The target was large ribosomal subunit protein uL18 from Dictyoglomus turgidum.

Target sequence: MIIKRSRKELRRIRHLRIRKKITGTPERPRLAVYKSLRYIYAQIIDDTKGHTLVAASSLEKELRSQLKSTKNIEAAKLVGEVIAKRALEKGIKRVVFDRGGFLYHGKVKALADSARAAGLEF

Starting minibinder sequence: SEDEKMVEEIAELLDKYVEEVLKNDNSSPKDRKIAKKIMKLMFNVHNSGDYELEPEKLSENEYRLKIYIRGKTYTIIASKDGKVEFRESQ

Co-folded model of the target and the binder:
């Protein structure tokens, strides 16, 4: 009976993002950012091993306690400062910045500017 | 598209869950583990060039999202009331 066909109308969105090959190495790992309407998350990644070397988010208790909001420009500045300090403590001085398709202004720029001000080179 | 709109709504539910769990110092170890995994998954989807998303509306208040990325499959059930279920599979 035809009516017993599987309802396998699976809706799939294949998203192949063609992005410039920004690749982190151990000598110059990749600083990447995720921002949402609620929080900001950054990682420094060694792409040769797929390892996250350093991370920081506005939702961590250490950062959250200094913020009125986890999603505004002040949060982005703090995340940038903290991830840079953590990187420097591990001897990571130079990174390649991967803005991940975000426009370079607002929160993304604030994060990057803060990271540079804290001593990270890129 | 209708699927892209659904995916955006699901992403907001997940980001809300992550925020609420991780901001609450009394959240259970299980919830905090799930929230951290979801936060990392959302990061990886955003920063990956190759993934597939399979959204499905299960009811008026509940969605399923399957995510295929880096050879792994993740299944998330998210509801408008804030409940989230998370499963990793091969």
């Amino acid at each position: 009976m035809i009516i017993k066909r599987s309802r396998k109308e699976l809706r799939r969105i294949r998203h192949l993002r063609i992005r410039k090959k920004i690749t982190g190495t151990p000598e110059r790992p990749r600083l990447a950012v995720y921002k949402s309407l609620r929080y900001i998350y950054a990682q420094i990644i060694d792409d040769t091993k797929g390892h996250t070397l350093v991370a920081a988010s506005s939702l961590e208790k250490e950062l959250r306690s200094q913020l009125k909001s986890t999603k505004n420009i002040e949060a982005a500045k703090l995340v940038g400062e903290v991830i840079a300090k953590r990187a420097l403590e591990k001897g990571i001085k130079r990174v390649v910045f991967d803005r991940g398709g975000f426009l370079y202004h607002g929160k993304v720029k604030a994060l990057a500017d803060s990271a540079r001000a804290a001593g990270l080179e890129f | 598209s209708e699927d892209e709109k659904m995916v955006e709504e699901i992403a907001e539910l997940l980001d809300k869950y992550v925020e609420e769990v991780l901001k609450n110092d009394n959240s259970s170890p299980k919830d905090r583990k799930i929230a951290k995994k979801i936060m990392k998954l959302m990061f990886n989807v955003h920063n990956s060039g190759d993934y597939e998303l399979e959204p499905e509306k299960l009811s008026e208040n509940e969605y399923r999202l399957k995510i295929y990325i880096r050879g792994k499959t993740y299944t998330i059930i998210a509801s408008k009331d804030g409940k989230v279920e998370f499963r990793e599979s091969q």

All structures and effects on binding were predicted by computer rather than measured.

L22R was worth a look, because it was predicted to impair binding severely relative to the starting design, the initial template. In the binder's first helix, L22 had rested against target L59 and made a backbone hydrogen bond to target R64. The mutant could not be placed reliably, perhaps because a charged side chain suited this hydrophobic contact poorly.

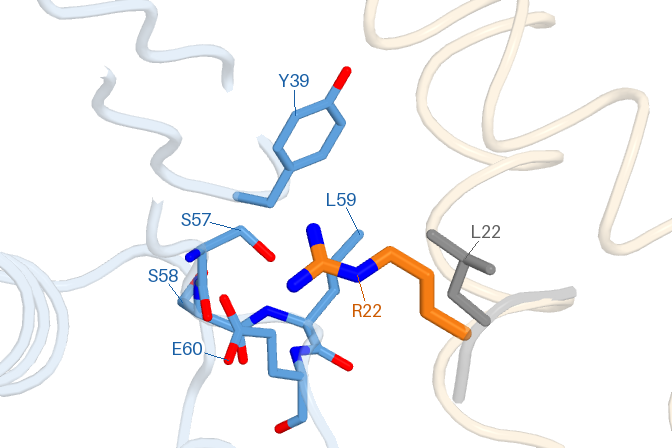
L22R on the template's pose near target Y39, S57 and L59, with the old side chain gray, the new one orange and target residues blue. In every panel, a dashed line is a polar contact in that particular model; the text goes by what most predictions agree on, which may be fewer bonds.

As a result of H46F, predicted affinity decreased. In the binder's second helix, H46 had packed against target Y34 and F102 and hydrogen-bonded to target R17 and the G100 backbone. The phenylalanine lay against target A32, V33, Y34 and Q43 in a shifted pose, and backbone bonds to target H15 and R17 were lost. Histidine's polar ring probably helped hold the binder in register.

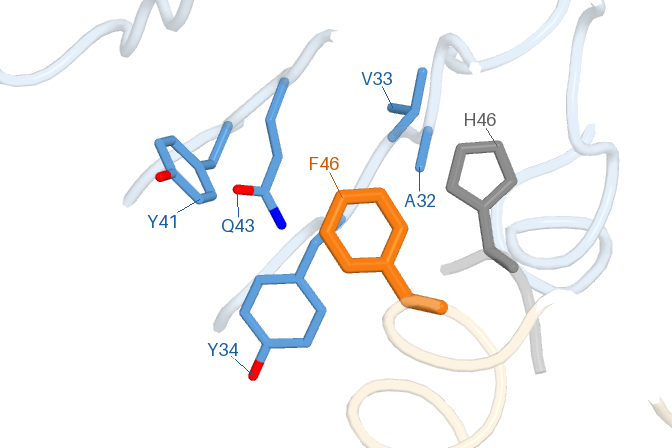
H46F near target A32, V33, Y34 and Q43, with the old binder overlaid on the new pose.

As far as binding the target went, the combination of M42E, H46E and G49D was predicted to be highly detrimental. No dependable pose emerged. Binder M42 and H46 had both leaned on target Y34, while the loop residue G49 had paired with the target R17 backbone. Acids may have been costly to bury near that aromatic ring, though no single change could be blamed.

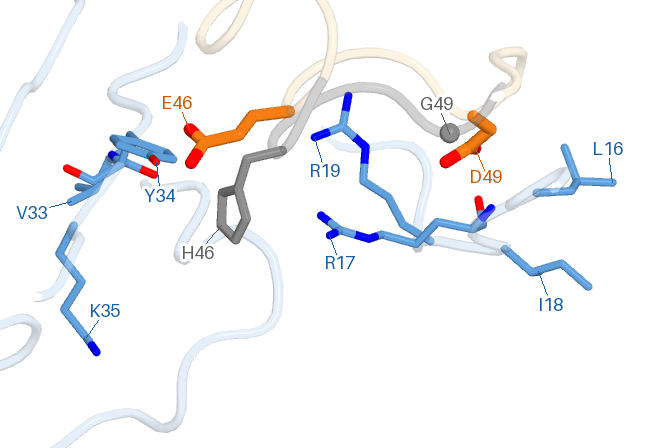
H46E and G49D on the template's pose, near target R17, R19 and Y34.

When the binder took on G49Q, the predicted result was an improvement in binding. Glutamine kept the backbone bond to target R17 and added packing against target R17 and K21, which glycine had no side chain to reach. A long, neutral, polar group plausibly suited this basic loop. This mutant became the template.

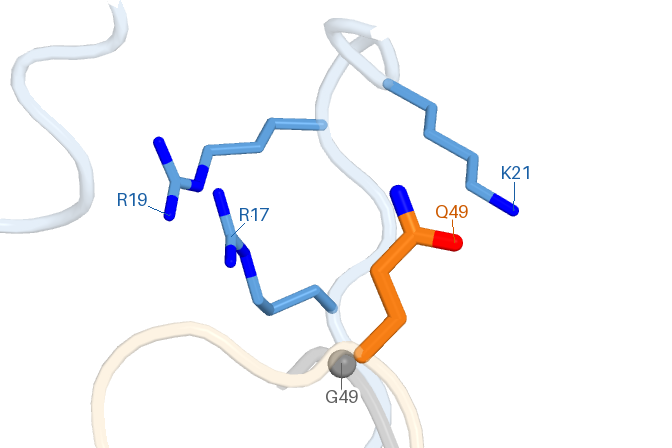
G49Q beside target R17, R19 and K21.

When it came to E12K, F43H and Y51W together, predicted binding got much worse. Binder E12 had formed a salt bridge with target R38, F43 had covered the target's sheet around A32, Y34 and Y41, and Y51 had paired with target H15. The mutant's position was uncertain. Charge reversal and a more polar ring on the sheet were both plausible causes, but the changes were not separated.

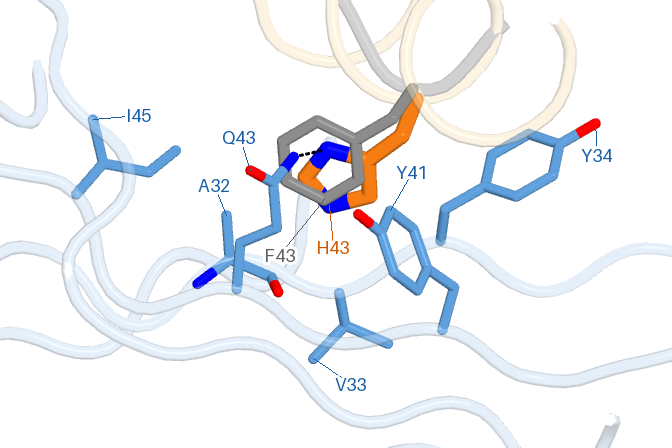
F43H near target A32, V33, Y34, Y41, Q43 and I45.

Mutant N44L behaved as a compromised binder in the predictions. Neither side chain at this second-helix position touched the target consistently. Elsewhere, binder E52 lost its salt bridge to target R14, while binder Y51 and L53 gained contacts, so the cause of the decline was unclear.

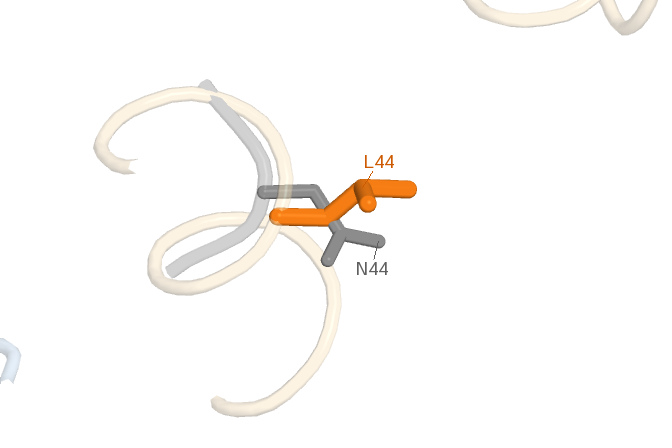
N44L, with no target residue close enough to be drawn.

The set E2M, E12F and E19Q merited a look, because it was predicted to weaken binding sharply. Binder E2 had made no lasting contact, but E12 and E19, in the same helix, had both formed salt bridges with target R38. The mutant had no trustworthy pose, possibly because neither replacement could balance that arginine's charge.

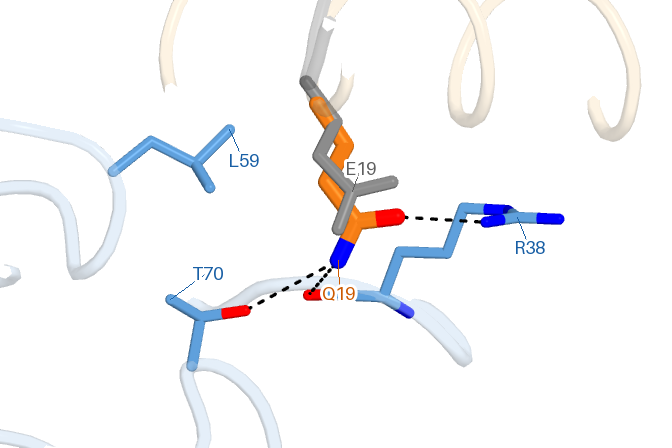
E19Q near target R38, L59 and T70.

As a result of E19L, D25E and D50A, computed affinity fell steeply. Binder L19 still touched target R38 but could not form a salt bridge. In the loop, E25 kept the bridge to target K61 but not to R64, and in the first strand A50 gave up the bridge to target R14. Binder D15 also lost hold of target Y34. The combined loss of charge pairing probably mattered.

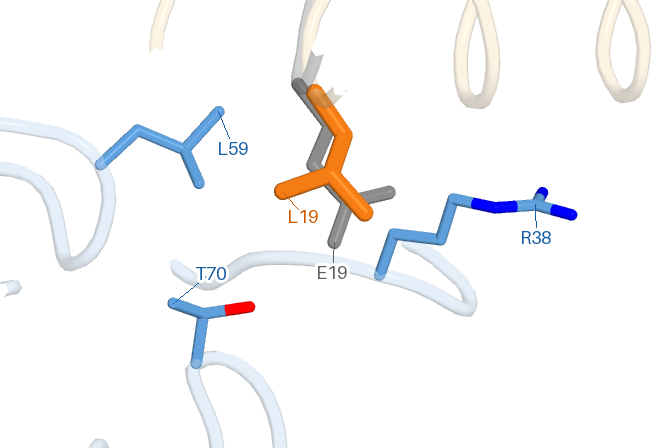
E19L near target R38, L59 and T70.

For binding the target, Q49W was predicted to be detrimental. Tryptophan preserved the backbone bond to target R17 and extended the packing from R17 and K21 to K20 and I22. The contacts alone did not explain the decline, although a bulky ring may have suited this charged loop less well than a flexible amide.

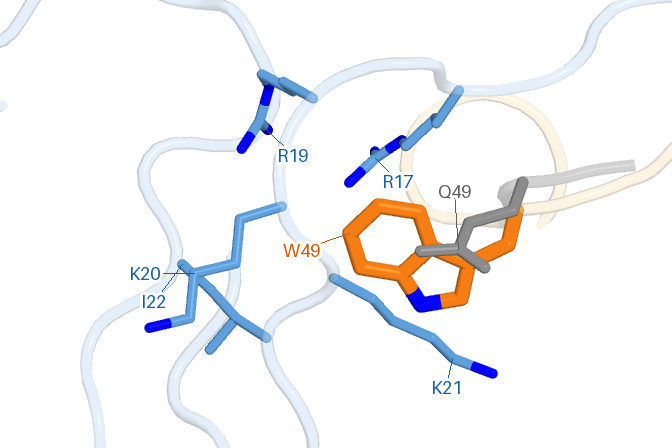
Q49W beside target R17, R19, K20, K21 and I22.

With E4D, D15F and E54Q in the binder, the expected result was a large loss of binding. Binder E4 had only grazed target I13, but D15 had hydrogen-bonded to target Y34 and Y39, and E54 had formed a salt bridge with target R12. The replacements at 15 and 54 could not reproduce those interactions, which may explain why no convincing pose was found.

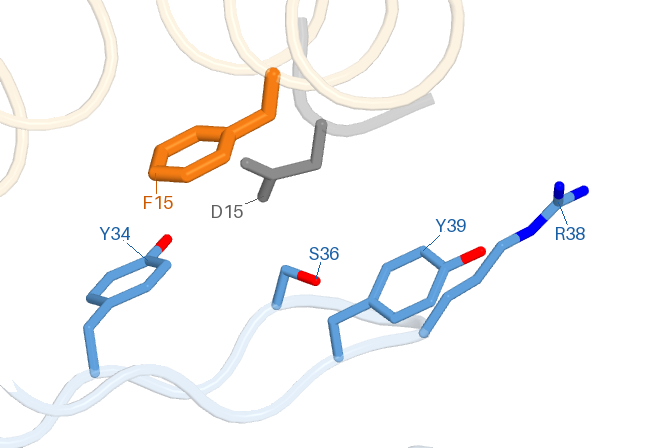
D15F near target Y34, S36, R38 and Y39.

When it came to K23R, F43L and L53T, modelled binding got better. Binder R23 hydrogen-bonded to target T70, despite sitting near the like charge of target R64. L43 covered much the same sheet surface as phenylalanine had, trading target I45 for A42. T53 kept the backbone pairing with target I13 and added a hydrogen bond to target H15. The new polar contacts may have helped, but no change was tested alone. All three entered the template.

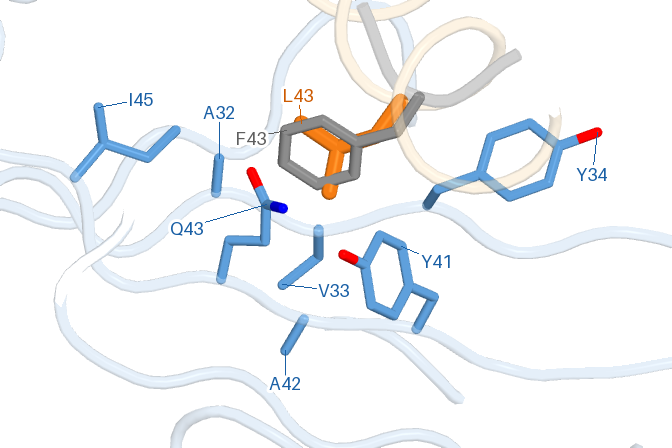
F43L against target A32, V33, Y34, Y41, A42, Q43 and I45.

Mutant A11K was predicted to behave as an improved binder. Neither alanine nor lysine at this first-helix position made steady contact with the target. Binder Y68 regained a hydrogen bond to target R12, lost in the preceding step, but any link to the lysine was indirect and unexplained. A11K was carried forward in the template.

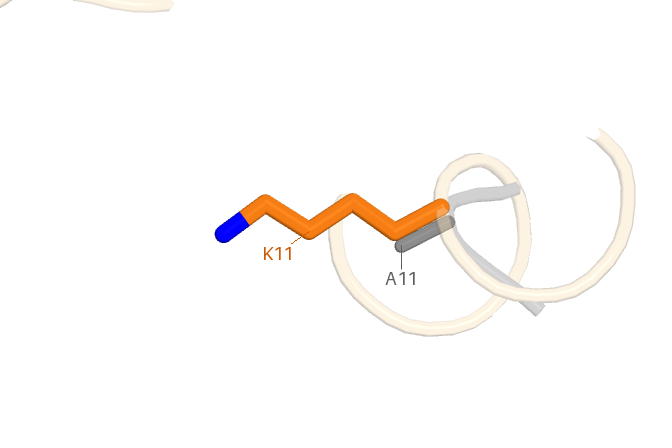
A11K, with no target residue near enough to be shown.

Y68E was worth a look, because it left predicted binding about where it was. In the binder's second strand, Y68 had packed against and hydrogen-bonded to target R12, whereas glutamate made no persistent contact. Binder E54 lost its bridge to R12 too, but new packing against target K8 and R11 may have compensated. The template kept tyrosine.

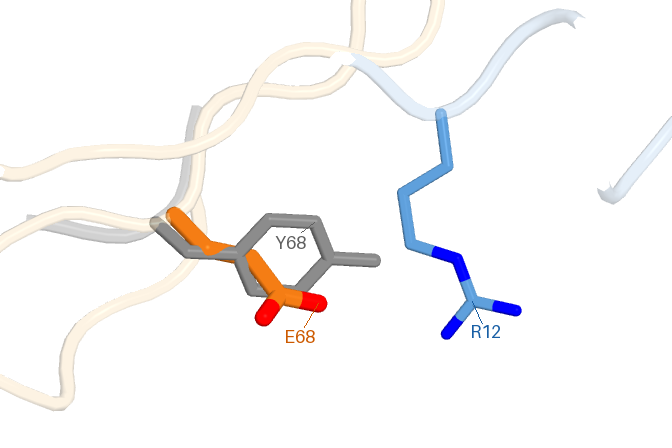
Y68E near target R12.

After M42L, predicted affinity roughly held. Leucine packed against target Y34 as methionine had, suggesting that a hydrophobic side chain of similar size could do the same job. The template kept methionine.

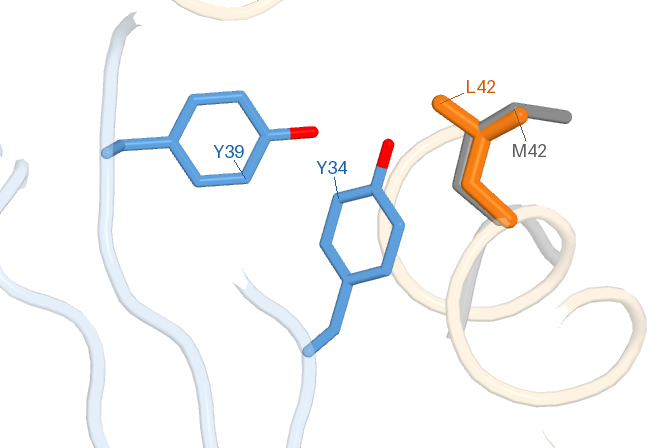
M42L near target Y34 and Y39.

As far as binding went, T53W was computed to be detrimental. Tryptophan retained the backbone pairing with target I13 and a hydrogen bond to target H15, and added packing on I13. However, binder D15 lost its packing on target Y34, and H46 lost its backbone bond to target R17. The large ring may have disturbed the fit further along the interface.

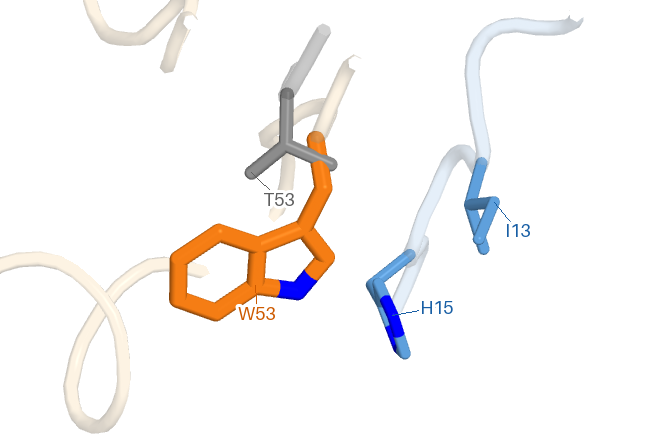
T53W beside target I13 and H15.

When the binder took on M42I, the predicted result was a loss of binding. Isoleucine still packed against target Y34, but binder D15 lost contact with target S36 and binder K66 sat near the like charge of target K8. That unfavorable pairing had also appeared with leucine, so isoleucine's branching near the backbone, less suited to a helix, was a likelier cause.

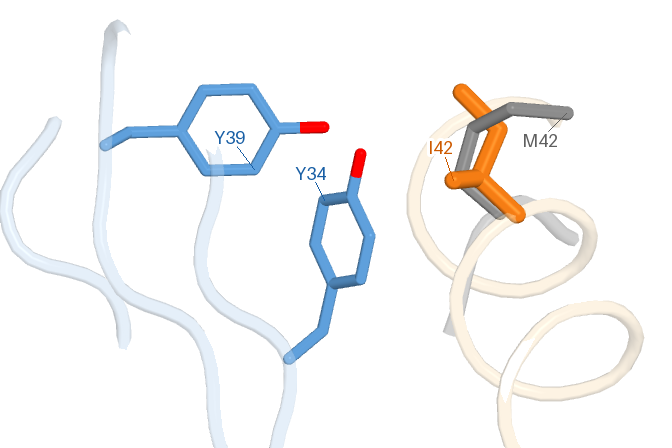
M42I near target Y34 and Y39.

The best design overall carried A11K, K23R, F43L, G49Q and L53T. It had a confidently modelled interface and was predicted to bind far better than the starting design.

Final sequence: SEDEKMVEEIKELLDKYVEEVLRNDNSSPKDRKIAKKIMKLMLNVHNSQDYETEPEKLSENEYRLKIYIRGKTYTIIASKDGKVEFRESQ

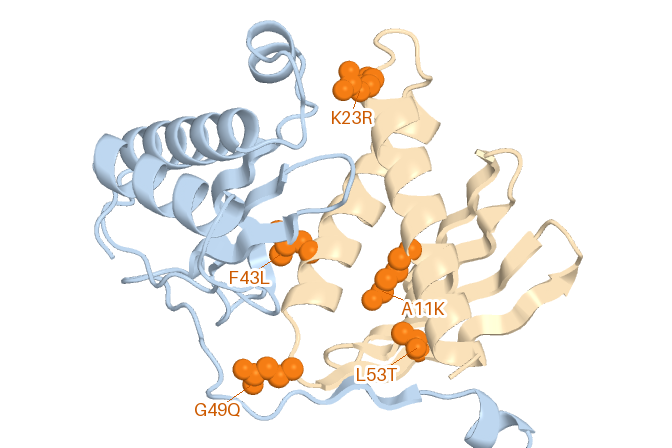
The final complex, with the target pale blue, the binder pale orange and side chains that differ from the start as orange spheres.

The predictions favored a binder that met this basic target with well-placed acids: E12 and E19 at target R38, D25 at K61 and R64, D50 at R14, and E54 at R12, with D15 hydrogen-bonding to target Y34 and Y39. Most of the evidence for these came from combined changes. Hydrophobic side chains were favored at binder 22, against target L59, and at 42 and 43, against the sheet around target Y34. Methionine or leucine served at 42, and phenylalanine or leucine at 43.

The models also favored keeping H46 and the backbone pairing of binder 49, 51 and 53 with target R17, H15 and I13. Glutamine did best at 49, while threonine at 53 and arginine at 23 helped only as part of a tested set. Lysine at 11 was favored and leucine at 44 disfavored, both without direct contact, and Y68 appeared dispensable. The predictions argued against arginine at 22, phenylalanine at 46, isoleucine at 42, tryptophan at 49 or 53, and removing several interface acids at once.